# An antibody Fv on SsrA-binding protein, one replacement after another

The surface this antibody covered on bacterial SsrA-binding protein ran across helices, strands and loops. It was rich in lysine and arginine, with acidic and hydrophobic side chains among them. Nothing was measured in a lab: every structure and every outcome was a computed prediction.

The target: MNSKKQQGDGEKIVAANRKAFHDYFILERLEVGIALVGSEMRPCREGRVTLKDSYAEEIGGQLWLHDMHIGSNPFSNRMDHEPERKRRLLAHKSEIIKWGYKVRTSSMTIVPLKVYFKNGKVKVELGLAKGKAKYDKREALQKKDAKRDAERELGGRY

The starting Fv: VH: QVQLVQSGAEVKKPGASVKVSCKASGYTFTDQFINWVRQAPGQGLEWMGWIYPGEGFANYAQKVQGRVTMTADTSTSTAYMDLRSLRSDDTAVYYCARDYRPDDDIGIDVWGQGTTVTVSS VL: DIVMTQTPLSLSVTPGQPASISCKSSQSLDYFDKKADLYWYLQKPGQPPQLLIYKVSNRFSGVPDRFSGSGSGTDFTLKISRVEAEDVGIYYCMQDFDSSFTFGQGTKVEIK

Co-folded model of the target and the binder:
């Protein structure tokens, strides 16, 4: 029955912000919607999206996603979208207020972690994130790698 | 020293499944992505997908979507690639490879030795 | 999917002479004003691939300075200023613009 190479069950990932998982401690997660224009749908289905260096911020009770890239539509004989336009995120007001407050009062940021299709709609998972110091992050990774090797050599459980 | 050590060669019939393992050492397994890349005889490299062991989520290449599952066992620092409904054109060497992102997005920097999977009737 | 096209597919080089490999993508790999996530790998005979160049032009640790990468947009180049016997193998470009990677077809480099 799968002669058309249908997708598997569940969510289909469009893009993942793989660098964010290394740059930040992710403290909370939130699924939100995203306001896309029609020309953006095909590039999203084709996976022509990157979240590299993107971030979200609360402005005037709304969440905005900055620097998300959605590739141009190659069949565009009409007005295409600006690839890196800011895009409005769709979340409950209480969640927007809570995360906006945390960002304003702490050294936290909101980063998108992944973009995916869920029930035919494009969704974004946001992370409320605290940055790692570049020097401390590198040193911690080196120490964790050395510790894990030592524990394995001694027969420890991980 | 970072190492990825893969399971041994497999011979399978069409319609069967194969599960290749990839044991990581020398780094914190949960902090880096693992990619799976295959190479059919005399052919180039073909990316199959990645998994993030720390969170357990994965992304698969469109060509194998629906037939592949990538998993990780953090207690043994081992990643797995399970390919189902095998066809003769799945005959390849399968590599796991670490995706190192902390500094300058270095990318795939360490590869396993490869696992030969042969699918024949 | 983003298609990566390498030229030439095969290259026979006299030792000590330069070599140049082109990699073209089916769409721009630029995003904002950042260096593209474009990578070069070498697969020596009987070995898994090894990283040479990351983010267009950065040499990976231990890679000799005779290897250099350049390019932007859709056009990328790997140059070897003086080919040595140990450089024999298949060279691949790879992109990481979206959630999926794609490799070029490979360029086999041989010594005459």

Binder residues carry HC or LC, for heavy or light chain, and unlabelled residues are the target's. Numbering is sequential along each chain. Each mutant was built on, and compared with, the best design so far, which I call the parent.

## HC tryptophan 50 to tyrosine, HC aspartate 105 to serine

HC Trp50 lay against Ala16 and Arg18, while HC Asp105 formed a salt bridge with Lys19. Relative to the parent, these replacements made the predicted interaction neither stronger nor weaker. The tyrosine kept only Arg18, the serine made no lasting contact, and the pose shifted. A new hydrogen bond from the HC Arg101 backbone to His22 may have offset the losses. Neither replacement was kept.

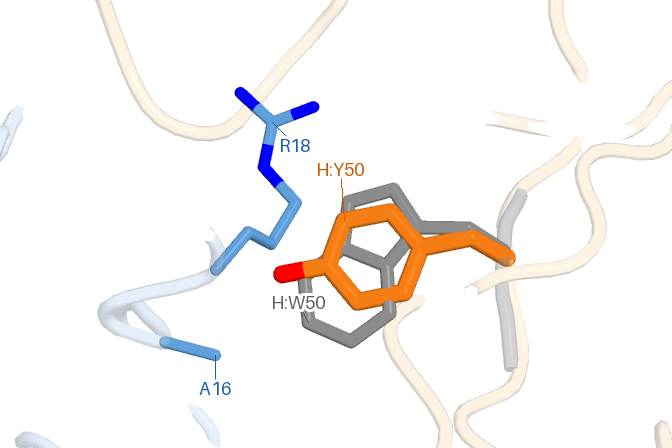
HC tryptophan 50 (gray) to tyrosine (orange) near target Ala16 and Arg18 (blue), with the old binder laid onto the new pose. The close-ups each come from a single predicted structure, whose polar contacts are dashed; only those that persist from model to model count as bonds in the text.

## LC phenylalanine 97 to valine

LC Phe97 rested on Arg48, Thr50 and His69, its backbone hydrogen-bonded to Thr50. The computed verdict on valine was a large loss. The mutant could not be placed reliably, so I can only infer that a short, branched side chain failed to fill the ring's space.

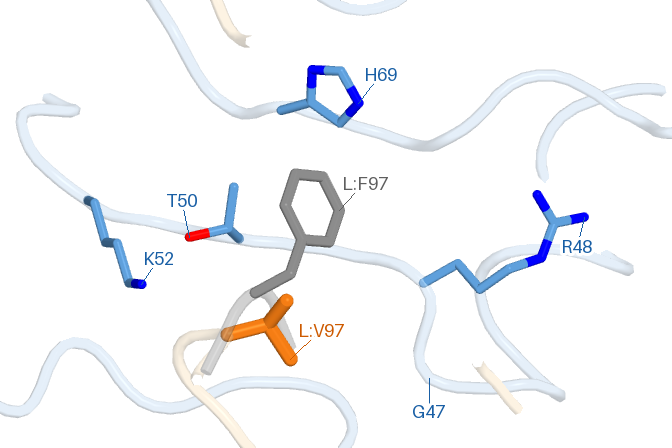
LC phenylalanine 97 to valine, overlaid on the parent's pose near Arg48, Thr50 and His69.

## LC phenylalanine 32 to arginine

LC Phe32 touched Glu84 and made a backbone hydrogen bond to it. Arginine, the prediction suggested, might render the binder more potent than the parent. In a shifted pose, it kept both contacts and added a salt bridge to Asp67. A positive charge probably suited this acidic corner better than a neutral ring. This mutant became the parent.

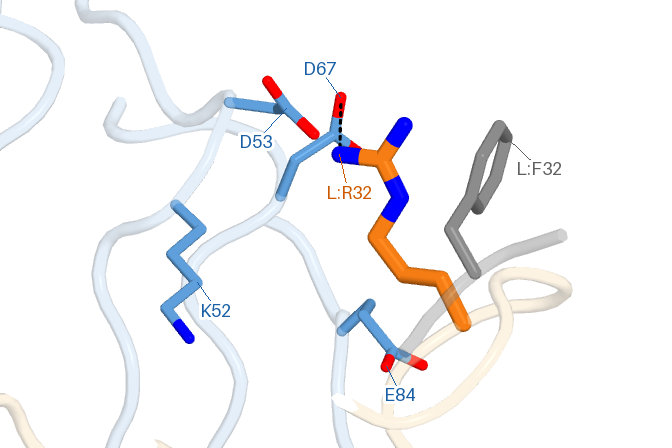
LC phenylalanine 32 to arginine, with Asp53, Asp67 and Glu84.

## HC glutamine 32 to aspartate, LC phenylalanine 101 to leucine

HC Gln32 hydrogen-bonded to His22, and LC Phe101 leaned on Arg18. Together, the replacements made the predicted interaction stronger. The aspartate kept the hydrogen bond, while the leucine only grazed Arg18. As the pose moved, HC Arg101 settled against Arg18 and LC Arg32 gained a salt bridge to Glu84. That rearrangement may explain the gain, though neither replacement can be credited alone. Both were carried forward.

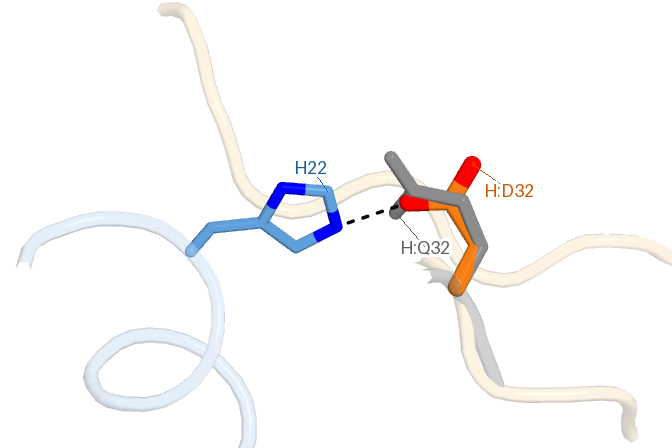
HC glutamine 32 to aspartate beside His22, with the old binder laid onto the new pose.

## HC tyrosine 52 to valine

HC Tyr52 sat against Phe21. When valine was assessed, the verdict was a large predicted loss. It still reached Phe21, but the pose shifted and HC Arg101 lost its packing against Arg18 and Lys19. The larger ring may have held the heavy chain in position.

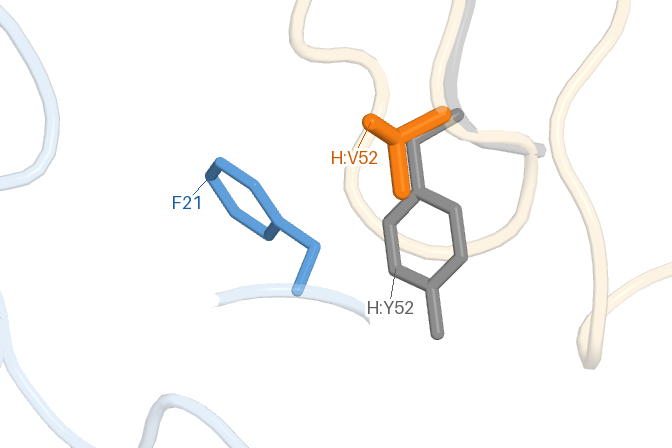
HC tyrosine 52 to valine beside Phe21, with the old binder laid onto the new pose.

## HC glycine 56 to tyrosine, LC serine 100 to aspartate

HC Gly56 just brushed Lys5, and LC Ser100 had no regular partner on the target. In the prediction, the pair appeared to render the binder less potent. The tyrosine reached Ser3 and Lys4, while the aspartate found no steady partner. These contacts did not explain the loss or assign it to either replacement.

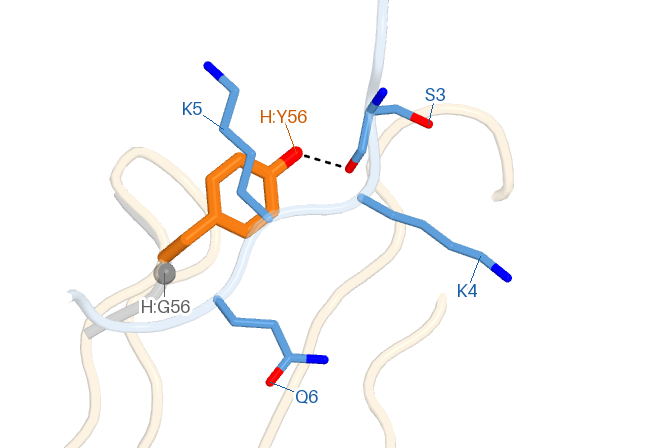
HC glycine 56 to tyrosine, with Ser3, Lys4 and Lys5.

## HC phenylalanine 33 to tryptophan, LC tyrosine 31 to aspartate

HC Phe33 touched Ala16, Arg18 and Phe21. LC Tyr31 lay on Lys52 and Asp53, hydrogen-bonding to the Lys52 backbone. Relative to the parent, the replacements made the modelled interaction far weaker. No dependable pose emerged. Crowding by tryptophan, loss of the tyrosine ring or repulsion from Asp53 could each have contributed.

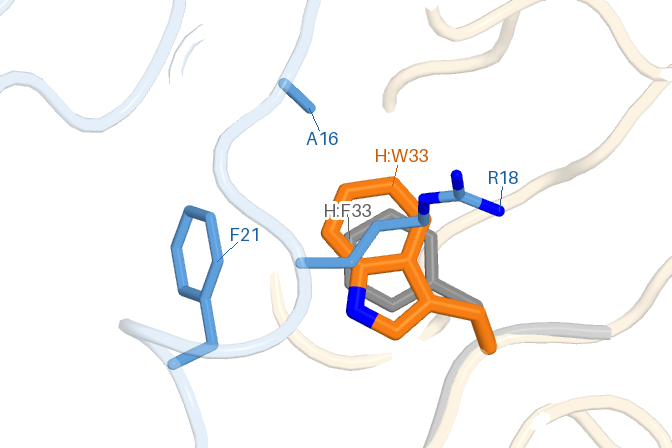
HC phenylalanine 33 to tryptophan, overlaid on the parent's pose near Ala16, Arg18 and Phe21.

## HC proline 102 to glycine

HC Pro102, in the third heavy-chain binding loop, pressed against His22. The computed verdict on glycine was a gain. It hardly reached His22, but neighbouring HC Arg101 now packed there. Removing the rigid ring perhaps let the loop settle more comfortably. This mutant became the parent.

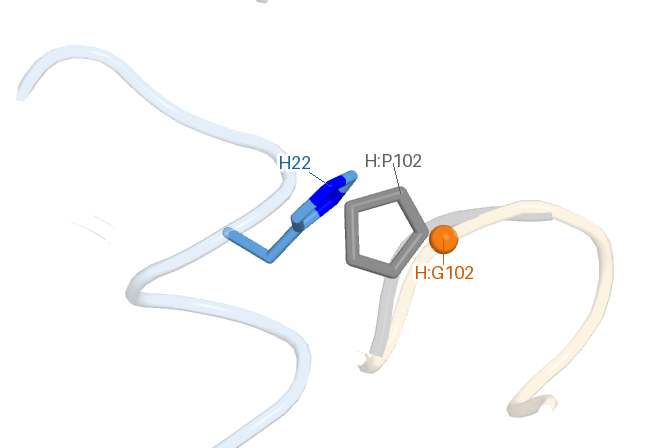
HC proline 102 to glycine, with His22.

## HC phenylalanine 57 to tyrosine

HC Phe57 contacted Phe21 and Lys114. Tyrosine was predicted to leave the binder far less potent. The ring kept Phe21 but lost Lys114. A hydroxyl is costly to bury without a partner, which may have mattered here, although the contact changes seemed modest for so large a loss.

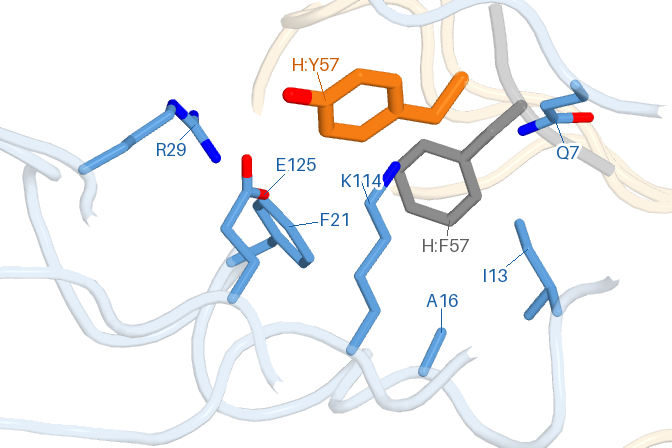
HC phenylalanine 57 to tyrosine, with Ile13, Phe21 and Lys114.

## HC phenylalanine 33 to tyrosine

In this parent, HC Phe33 spanned Arg18 and Phe21. Tyrosine made the predicted interaction weaker. It retained only Arg18, and in the shifted pose HC Phe57 came off Lys114. The site apparently had little tolerance for a larger, more polar ring.

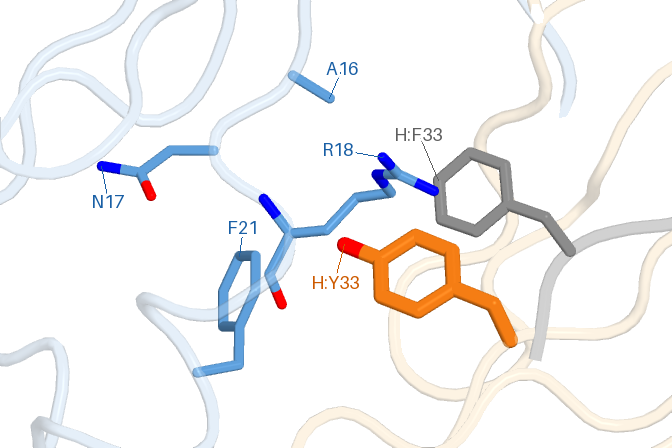
HC phenylalanine 33 to tyrosine, with Arg18 and Phe21.

## HC arginine 101 to tryptophan

HC Arg101 lay along Arg18, Lys19 and His22 despite the nearby positive charge, and its backbone hydrogen-bonded to Lys19. Tryptophan was assessed, and the verdict was a large predicted loss. With no trustworthy pose, the reason stayed uncertain, but a rigid indole may have been unable to follow arginine's flexible path.

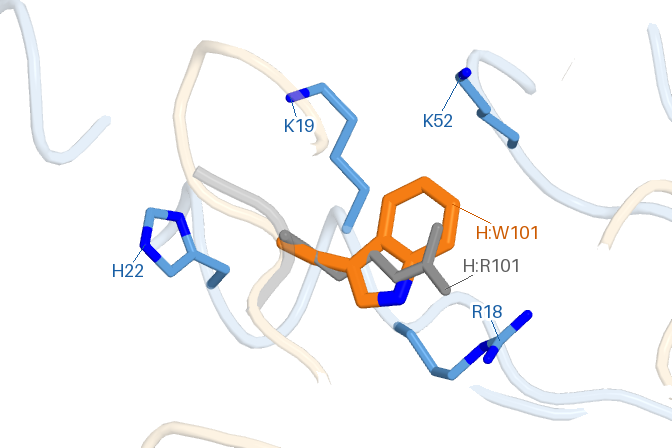
HC arginine 101 to tryptophan, overlaid on the parent's pose near Arg18, Lys19 and His22.

## HC arginine 101 to asparagine

The parent still had HC Arg101 against those same target residues. Asparagine, the modelling suggested, might render the binder far less potent. It touched only Arg18, and HC Asp103 came close to the like-charged Asp23. Arginine's reach and flexibility seemingly outweighed any repulsion it caused.

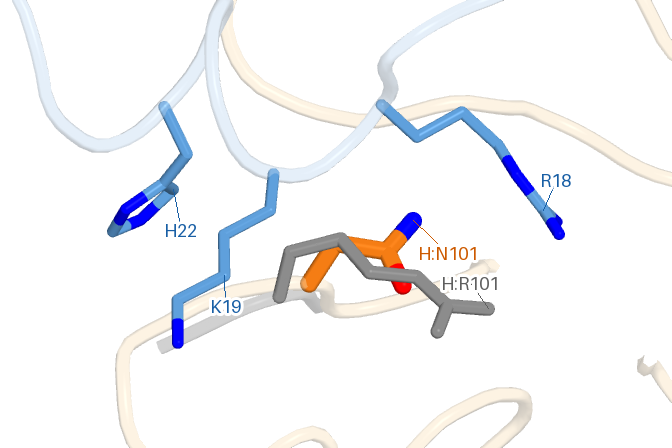
HC arginine 101 to asparagine, with Arg18, Lys19 and His22.

## HC glycine 102 to arginine

HC Gly102 made only glancing contact with His22. Relative to the parent, arginine made the computed interaction weaker. It packed against His22 and hydrogen-bonded to it, but HC Arg101 lost its backbone bond to Lys19. Since glycine outranked both proline and arginine, this position probably served best by leaving its neighbour room.

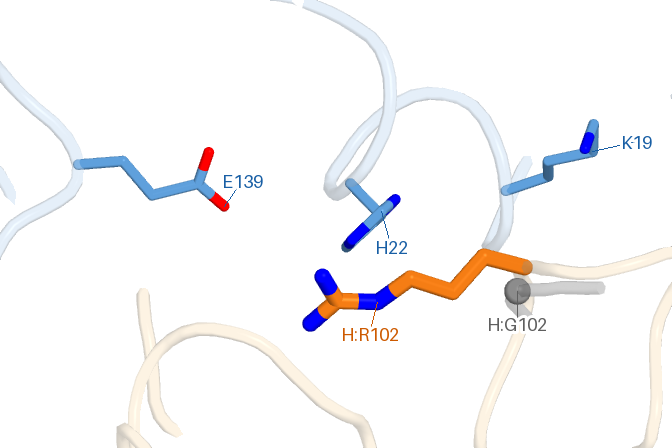
HC glycine 102 to arginine near Lys19 and His22, with the old binder laid onto the new pose.

## LC aspartate 98 to asparagine

LC Asp98 rested against Arg48. The predicted verdict on asparagine was a gain. The pose shifted, the new side chain hydrogen-bonded to the Gly47 backbone, and LC Gln27 met Arg48. An amide can donate a hydrogen bond where a carboxylate cannot, which plausibly made the difference. This mutant became the parent.

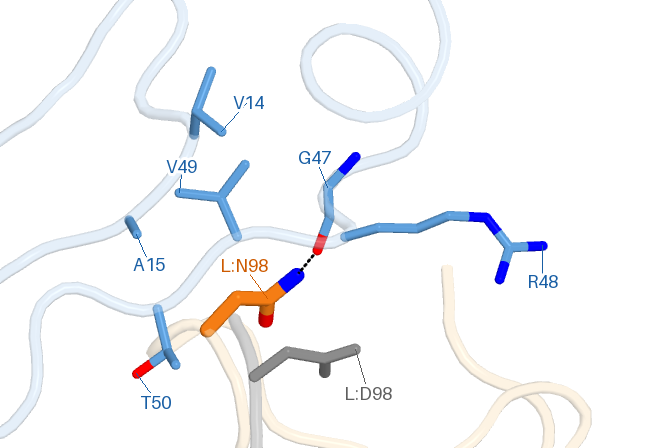
LC aspartate 98 to asparagine, with Gly47 and Arg48.

## HC aspartate 31 to glycine

HC Asp31 formed a salt bridge with Lys132. Glycine was predicted to leave the binder about as potent as the parent. It gave up the bridge and merely skimmed His22. Water competes well for surface charges, so that pairing may have been worth little. The parent kept its aspartate.

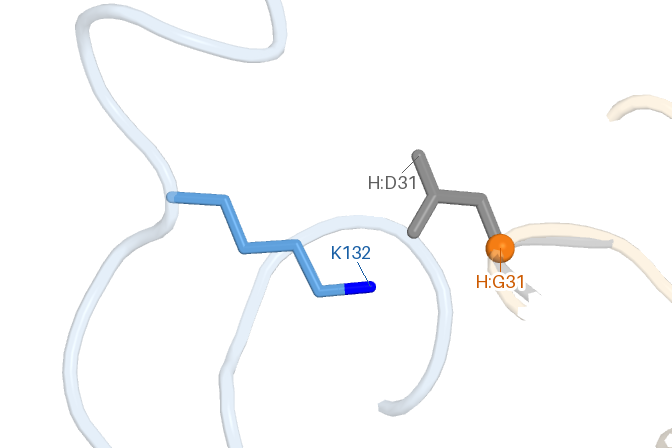
HC aspartate 31 to glycine near Lys132, with the old binder laid onto the new pose.

## HC aspartate 99 to tryptophan

HC Asp99 was salt-bridged to Arg18. Tryptophan made the predicted interaction far weaker. It lay against Arg18 without balancing the charge, and the pose shifted, pulling HC Phe57 off Ile13. Both the lost charge and the added bulk probably contributed.

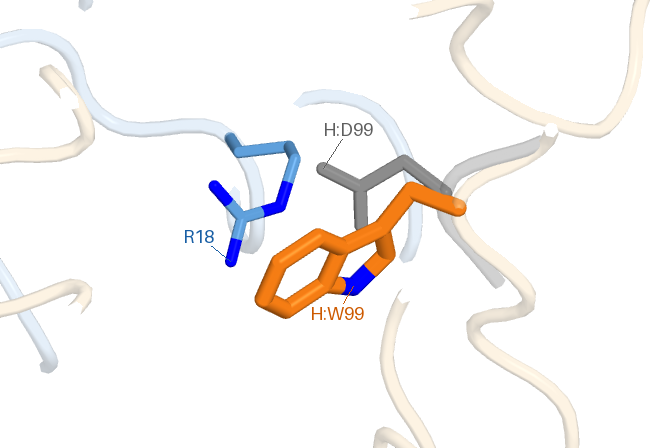
HC aspartate 99 to tryptophan beside Arg18, with the old binder laid onto the new pose.

## What the predictions favored

The best design was the mutant that introduced LC Asn98, and it also carried HC Asp32, HC Gly102, LC Arg32 and LC Leu101. It ranked far above the start, with a confidently predicted interface.

Its sequence: VH: QVQLVQSGAEVKKPGASVKVSCKASGYTFTDDFINWVRQAPGQGLEWMGWIYPGEGFANYAQKVQGRVTMTADTSTSTAYMDLRSLRSDDTAVYYCARDYRGDDDIGIDVWGQGTTVTVSS VL: DIVMTQTPLSLSVTPGQPASISCKSSQSLDYRDKKADLYWYLQKPGQPPQLLIYKVSNRFSGVPDRFSGSGSGTDFTLKISRVEAEDVGIYYCMQDFNSSLTFGQGTKVEIK

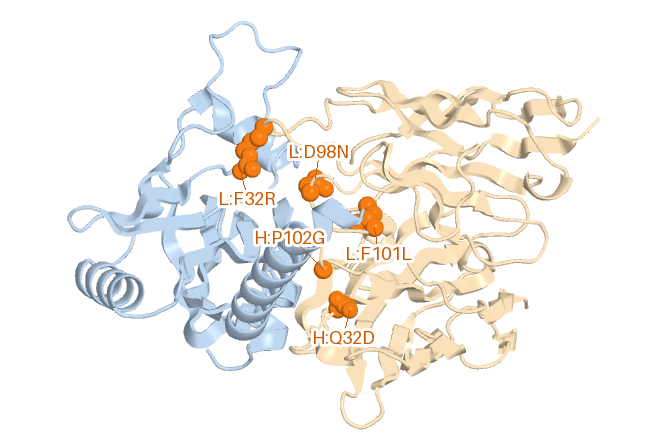
The whole final complex, with the target pale blue, the binder pale orange and side chains that differ from the start as orange spheres.

So what did this target want? On the heavy chain, the predictions favored aromatic rings around Phe21, supplied by HC Phe33, HC Tyr52 and HC Phe57. They favored an acid, HC Asp99, facing Arg18, and the long, flexible HC Arg101 with a glycine next to it. On the light chain, they favored the ring of LC Phe97 over Arg48, Thr50 and His69, the positive LC Arg32 among Asp53, Asp67 and Glu84, and the amide of LC Asn98 at the Gly47 backbone.

They disfavored shrinking HC Tyr52 or LC Phe97 to valine, adding hydroxyls to HC Phe33 or HC Phe57, shortening HC Arg101, and adding bulk at HC positions 99, 101 or 102. The salt bridge from HC Asp31 looked dispensable, whereas the close fit around Arg18 and Phe21 looked well worth protecting.